Designing a nanobody against a Luteibacter antitoxin domain

How can a binder cover oily side chains without stranding the charged ones beside them away from water? That is the problem posed by this largely helical site on the antitoxin Xre/MbcA/ParS-like toxin-binding domain-containing protein from Luteibacter yeojuensis. The structures and binding effects described here come from computation, not experiment.

Target sequence: MDMLAVLDQASRIDPDRGRVYRWYADDPIAGLGDRTAADLVRAGETSRLLALLREIEAAERSARHVRGK

Starting nanobody: QVQLQESGGGLVQAGGSLRLSCAASGSIAYFGVMGWYRQAPGKEREFVAGINRNGDTNYADSVKGRFTISRDNAKNTVYLQMNSLKPEDTAVYYCAVANIFYTGAGELDESDYAYWGQGTQVTVSS

Numbering is sequential along each chain, and mutations always belong to the binder. The starting design is the first lead, and each mutant is built on and compared with the current lead.

1. What does S27N+I100N+F101R+Y115A do to the starting design? Prediction: the mutant binds more weakly. Originally, I100 in the CDR3 loop rests against target W23 and I56, F101 against target A10, I13, D14 and W23, and Y115 against target A59, while S27 makes no lasting contact. The mutant has no reliable placement. Losing so much nonpolar surface is a plausible cause, though no single mutation can be blamed.

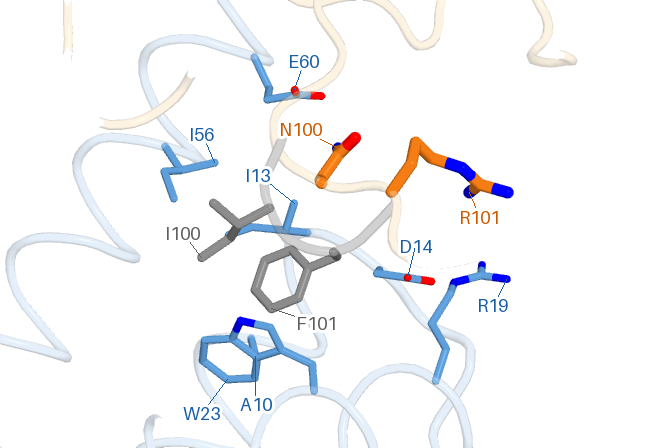
F101R and I100N on the starting pose near target I13, W23 and I56, with old side chains gray, new ones orange and target residues blue. Throughout, dashed lines are the polar contacts of just the one model drawn; the text follows the consensus of the predictions, so the two can differ.

2. How does F101W fare alone? Prediction: it diminishes binding. Phenylalanine fits among target A10, I13, D14 and W23, but with tryptophan the model finds no convincing pose. Both are aromatic, so the larger ring system may simply be the wrong shape for this space.

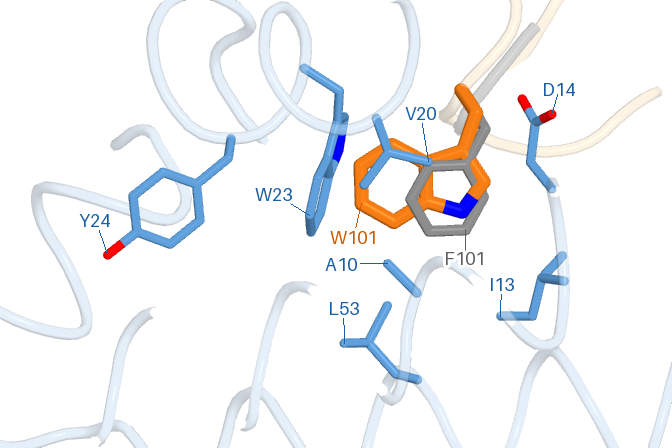
F101W on the starting pose, among target A10, I13, V20 and W23.

3. What follows from F101R+S111N? Prediction: the mutant is less likely to bind, by the model. Binder S111 originally makes a backbone hydrogen bond with target R67, but the mutant's position is uncertain. Arginine could in principle pair with target D14, yet it probably suits the oily surroundings of F101 poorly. S111N may also contribute.

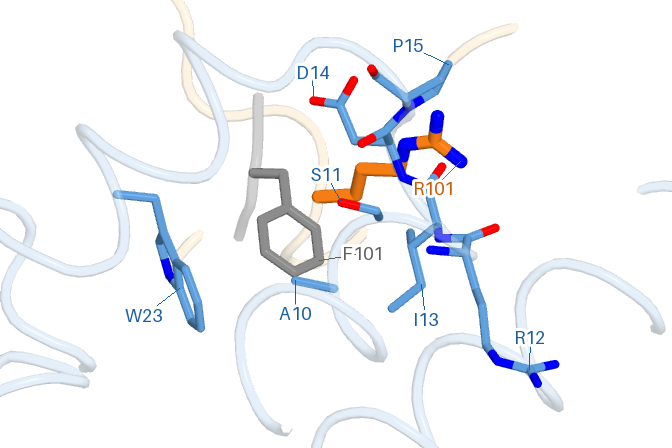
F101R on the starting pose, near target I13, D14 and W23.

4. What about Y30R+F101L? Prediction: this is expected to be a weaker binder. In the lead, Y30 of CDR1 hydrogen-bonds to target E55 and leans on target I56. No dependable pose remains. Leucine keeps position 101 nonpolar but lacks a flat ring, which may matter, although the ring at 30 disappears too.

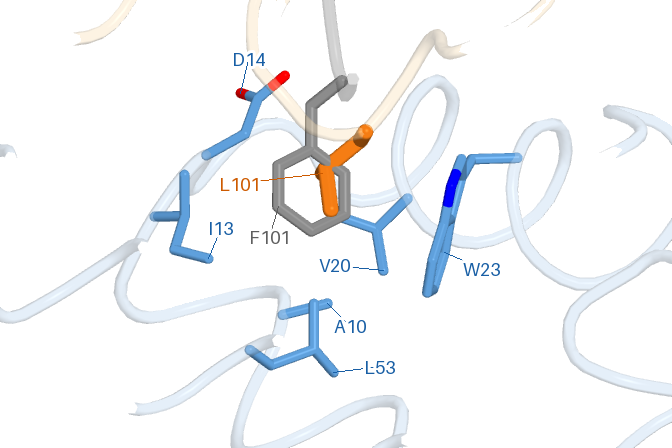
F101L among target A10, I13, V20 and W23.

5. What happens with I28G+R53T, in CDR1 and CDR2? Prediction: binding is much tighter, and this becomes the current lead. The nanobody shifts. I28 lay against target A30, whereas G28 grazes target E55, I56 and A59. R53 brushed target D27 and P28, whereas T53 brushes target P28 and A30.

Binder N73 now meets target A30, the F101 backbone hydrogen-bonds to target R22, and Y102 to target R19. Binder N99 loses its packing on target E60, and Y113 its backbone bond to target R67. Trimming the two side chains may let the loops settle differently, but their effects cannot be separated.

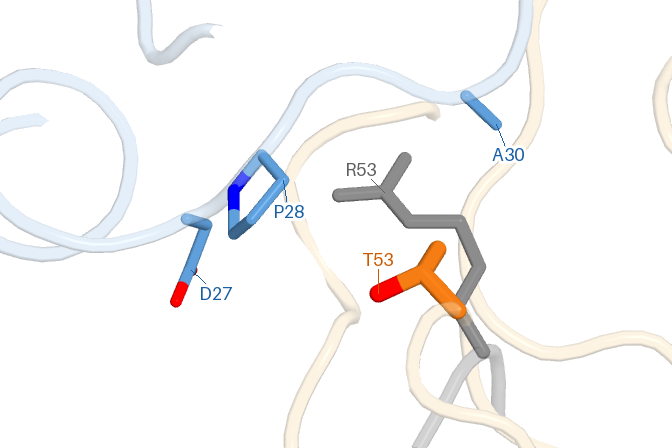
R53T beside target D27, P28 and A30.

6. Where does F101S+Y102W take the design? Prediction: the modelled interface deteriorates sharply. In the lead, F101 nestles among target A10, I13, D14, R19 and W23, with Y102 bonded to target R19. The mutant cannot be placed with confidence. Serine is probably too small and polar to replace F101, and tryptophan also removes the hydroxyl at 102.

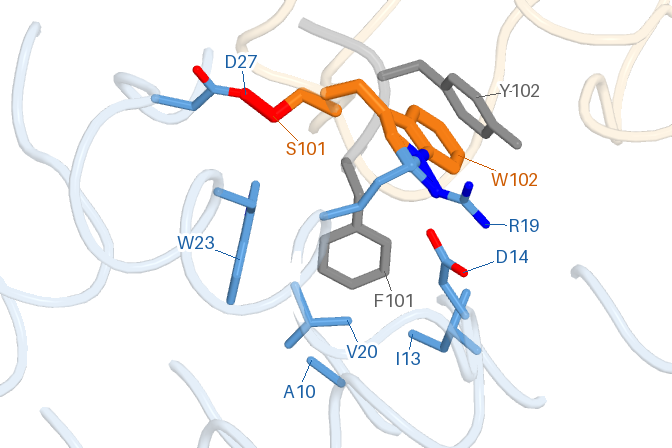
F101S and Y102W near target I13, R19 and W23.

7. How does the pair G28T+T103V perform? Prediction: it binds far more weakly, with no trustworthy pose. Binder T103 hydrogen-bonds to target D27 in the lead, and valine has a similar shape but no hydroxyl to offer. Threonine also adds a branched side chain where G28 skims a target helix. Either could be costly.

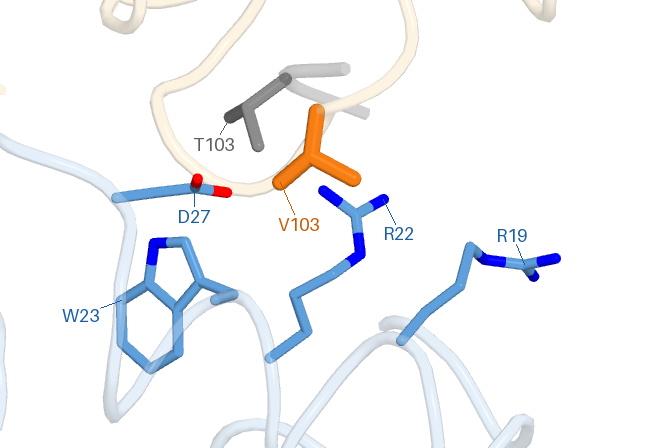
T103V near target R22, W23 and D27.

8. And G28T+Y102I? Prediction: binding is greatly diminished. Again no clear pose emerges. Isoleucine cannot reproduce the hydrogen bond from Y102 to target R19. G28T recurs here, which suggests, without isolating it, that glycine's small size or backbone freedom matters near target E55, I56 and A59.

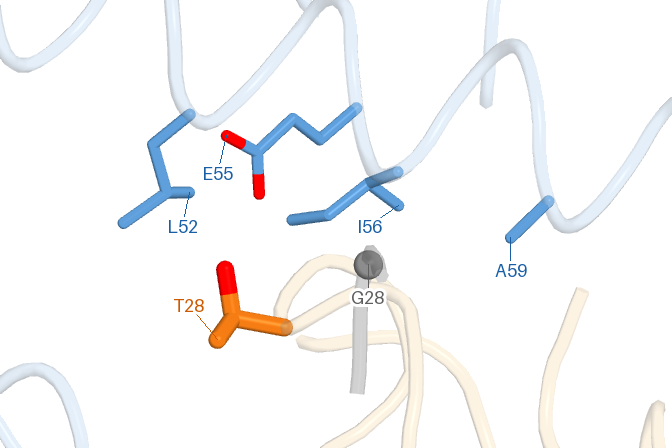
G28T on the lead's pose, near target E55, I56 and A59.

9. What is the effect of S27R+G28L? Prediction: the mutant is less likely to bind, by the model. S27 and G28 both lightly touch target E55 and A59, but neither replacement holds a contact. Binder N73 also leaves target A30, and Y115 loses its hydrogen bond to the target E60 backbone. The added bulk may push CDR1 away.

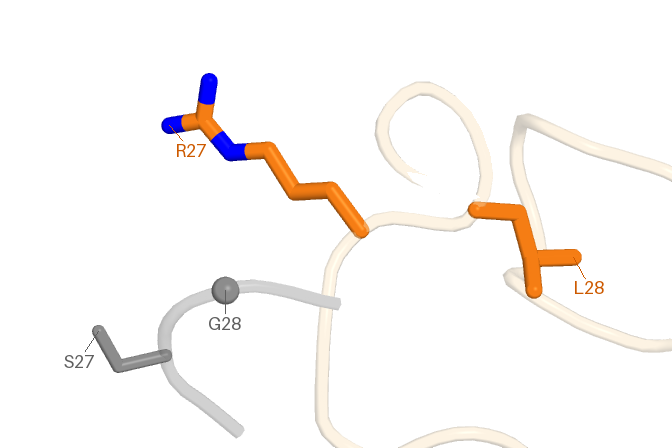
G28L and S27R, with the old binder laid onto the new pose and no target residue near enough to draw.

10. What comes of S27P+Y102R? Prediction: the modelled interface improves, and both mutations enter the current lead. P27 skims target E55 and A59 just as serine did. R102 still lies along target R19, but trades tyrosine's hydrogen bond for a close approach of like charges, normally a penalty. Binder N99 gains a hydrogen bond to target D14, which may compensate. The contacts do not fully explain the gain.

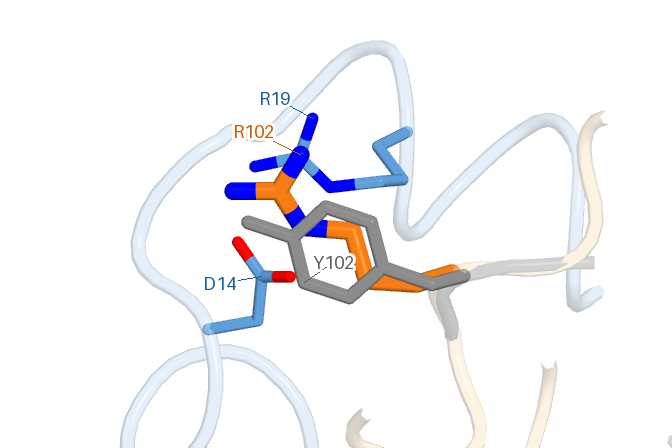
Y102R beside target D14 and R19.

11. How does F31S+F101S compare? Prediction: it is expected to be a much weaker binder, and its placement is unresolved. In the lead, F31 only grazes target A30, whereas F101 is surrounded by target residues including I13, V20, W23 and L53. Emptying that nonpolar hollow seems the likelier cause, although F31 could help shape CDR1.

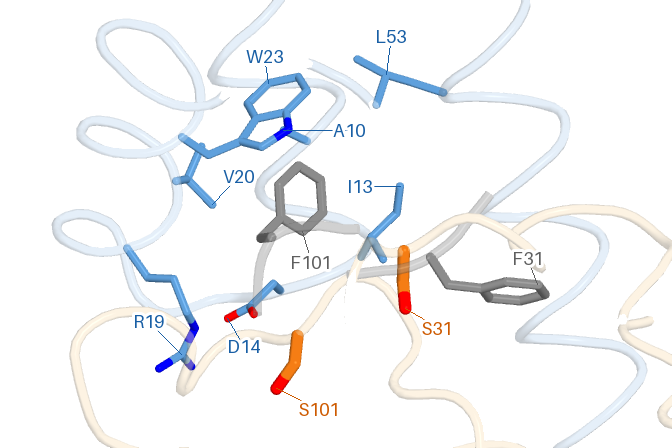
F101S and F31S on the lead's pose, with target I13, V20, W23 and L53.

12. What does G28V+F31I+T53K+R102N bring? Prediction: the modelled interface deteriorates greatly. The pose moves, and K53, unlike the lightly touching threonine, forms a salt bridge with target D27 and a hydrogen bond to the target P28 backbone. Binder S111 and A114 reach target R64, and N99 moves from target D14 to E60.

However, binder positions 28, 31 and 102 lose contact, F101 parts from target R19, and T103 loses its bond to target D27. An attractive new salt bridge apparently cannot repay those losses.

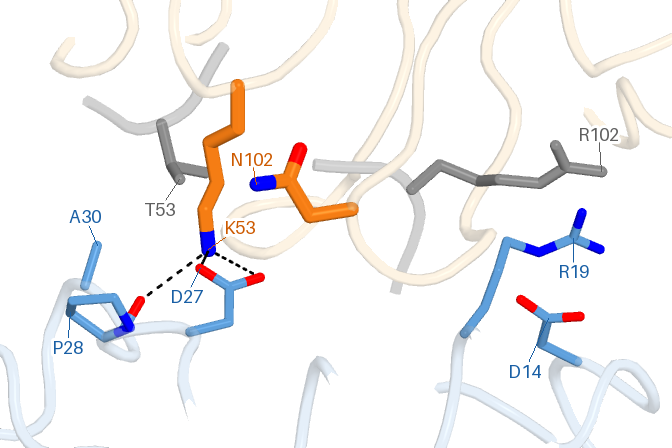
T53K and R102N with target R19, D27 and P28.

13. What does T103S do by itself? Prediction: it boosts binding and is kept in the current lead. Threonine hydrogen-bonds to target D27, while serine bonds to both D27 and target R22. Dropping the methyl group probably frees the hydroxyl to reach both. The bond from binder N99 to target D14 disappears, so it seems dispensable.

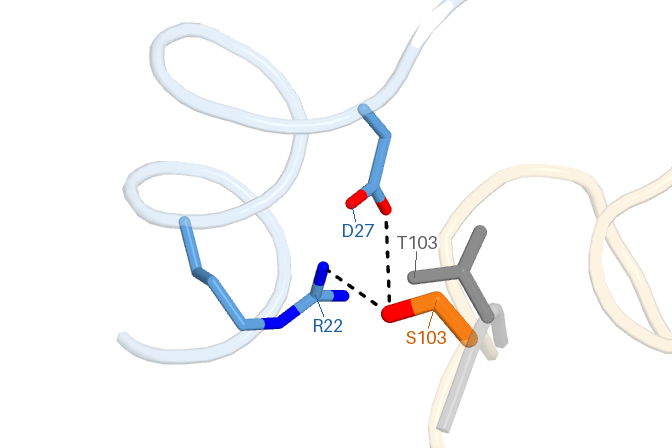
T103S with target R22 and D27.

14. What results from G28A+R102Y? Prediction: the mutant binds far more weakly. Y102 lies against target R19 without the charge repulsion, and binder P27 now rests on target A59. But A28 loses glycine's light contacts, and S103 its bond to target D27. Since an earlier lead carried Y102, suspicion falls on the methyl group at 28, though it is not tested alone.

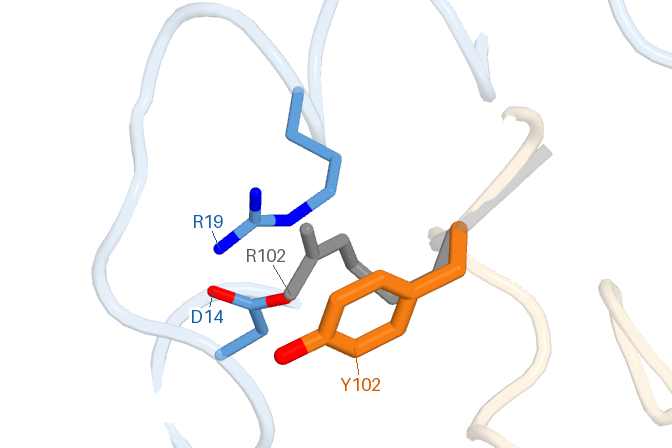
R102Y beside target D14 and R19.

15. How does P27S+Y30F+A105V+A114V turn out? Prediction: it is expected to be a stronger binder, and it becomes the current lead. F30 covers target L52 and I56 as tyrosine did, shedding a hydroxyl that has no target partner in this pose. Position 27 keeps its light contacts, and 105 still has no steady one. V114 only brushes target E60 and R67, giving up alanine's backbone bond to R67. These contacts do not reveal which mutation helps.

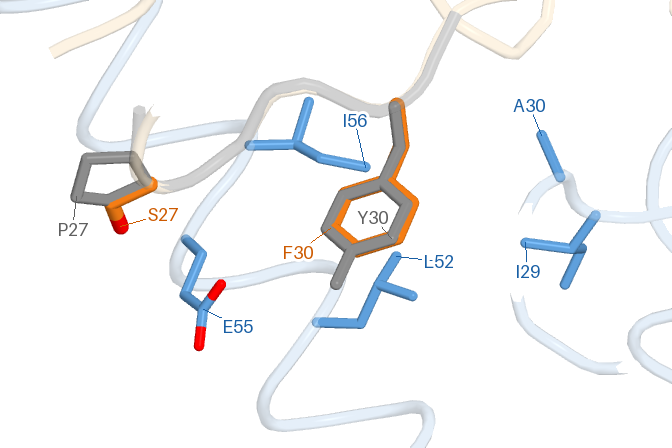
Y30F and P27S near target L52, E55 and I56.

16. What happens with S27H+G28R+I100N+F101R? Prediction: it is far less likely to bind, by the model, and has no credible pose. The lead's I100 sits against target W23, I29 and I56, with F101 on the adjoining nonpolar patch. Making both polar while enlarging positions 27 and 28 probably disturbs CDR3 and CDR1 together.

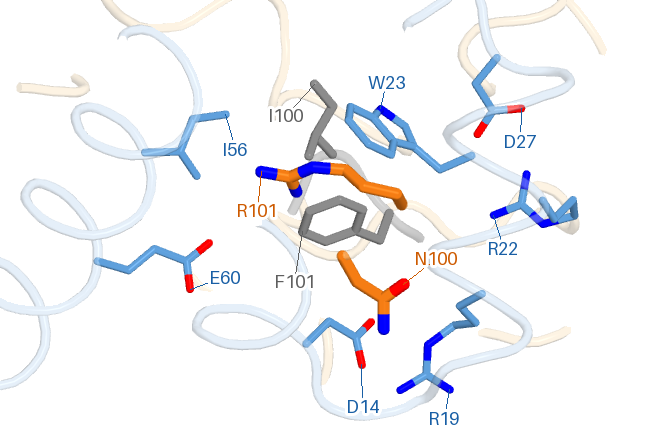
F101R and I100N on the lead's pose, near target D14, W23 and I56.

The best design overall is mutant 15, which carries I28G+Y30F+R53T+Y102R+T103S+A105V+A114V relative to the start. It has a confidently modelled interface and is predicted to bind much more tightly than the starting nanobody.

Final sequence: QVQLQESGGGLVQAGGSLRLSCAASGSGAFFGVMGWYRQAPGKEREFVAGINTNGDTNYADSVKGRFTISRDNAKNTVYLQMNSLKPEDTAVYYCAVANIFRSGVGELDESDYVYWGQGTQVTVSS

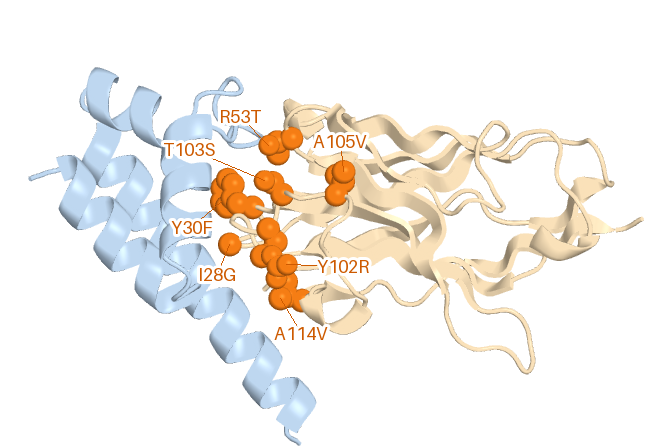
The final complex, with the target pale blue, the binder pale orange and side chains that differ from the start shown as orange spheres.

What does this target want? The predictions favor a nonpolar core: binder F101 against target A10, I13, V20 and W23, I100 against target W23, I29 and I56, and F30 against target L52 and I56. Around it they favor small hydroxyl side chains, with S103 bonding to target R22 and D27, and T53 to the target P28 backbone. Binder N54 rests on target P28, framework N73 bonds to target G31 and D34, and Y115 to the backbone of target A59 and E60. At binder position 102, a long side chain such as arginine or tyrosine can lie along target R19.

The predictions argue against replacing F101, even with another aromatic, and against polar replacements for I100 or any side chain on G28. Only the case against F101W rests on a lone mutation, so the other warnings are inferences from combinations.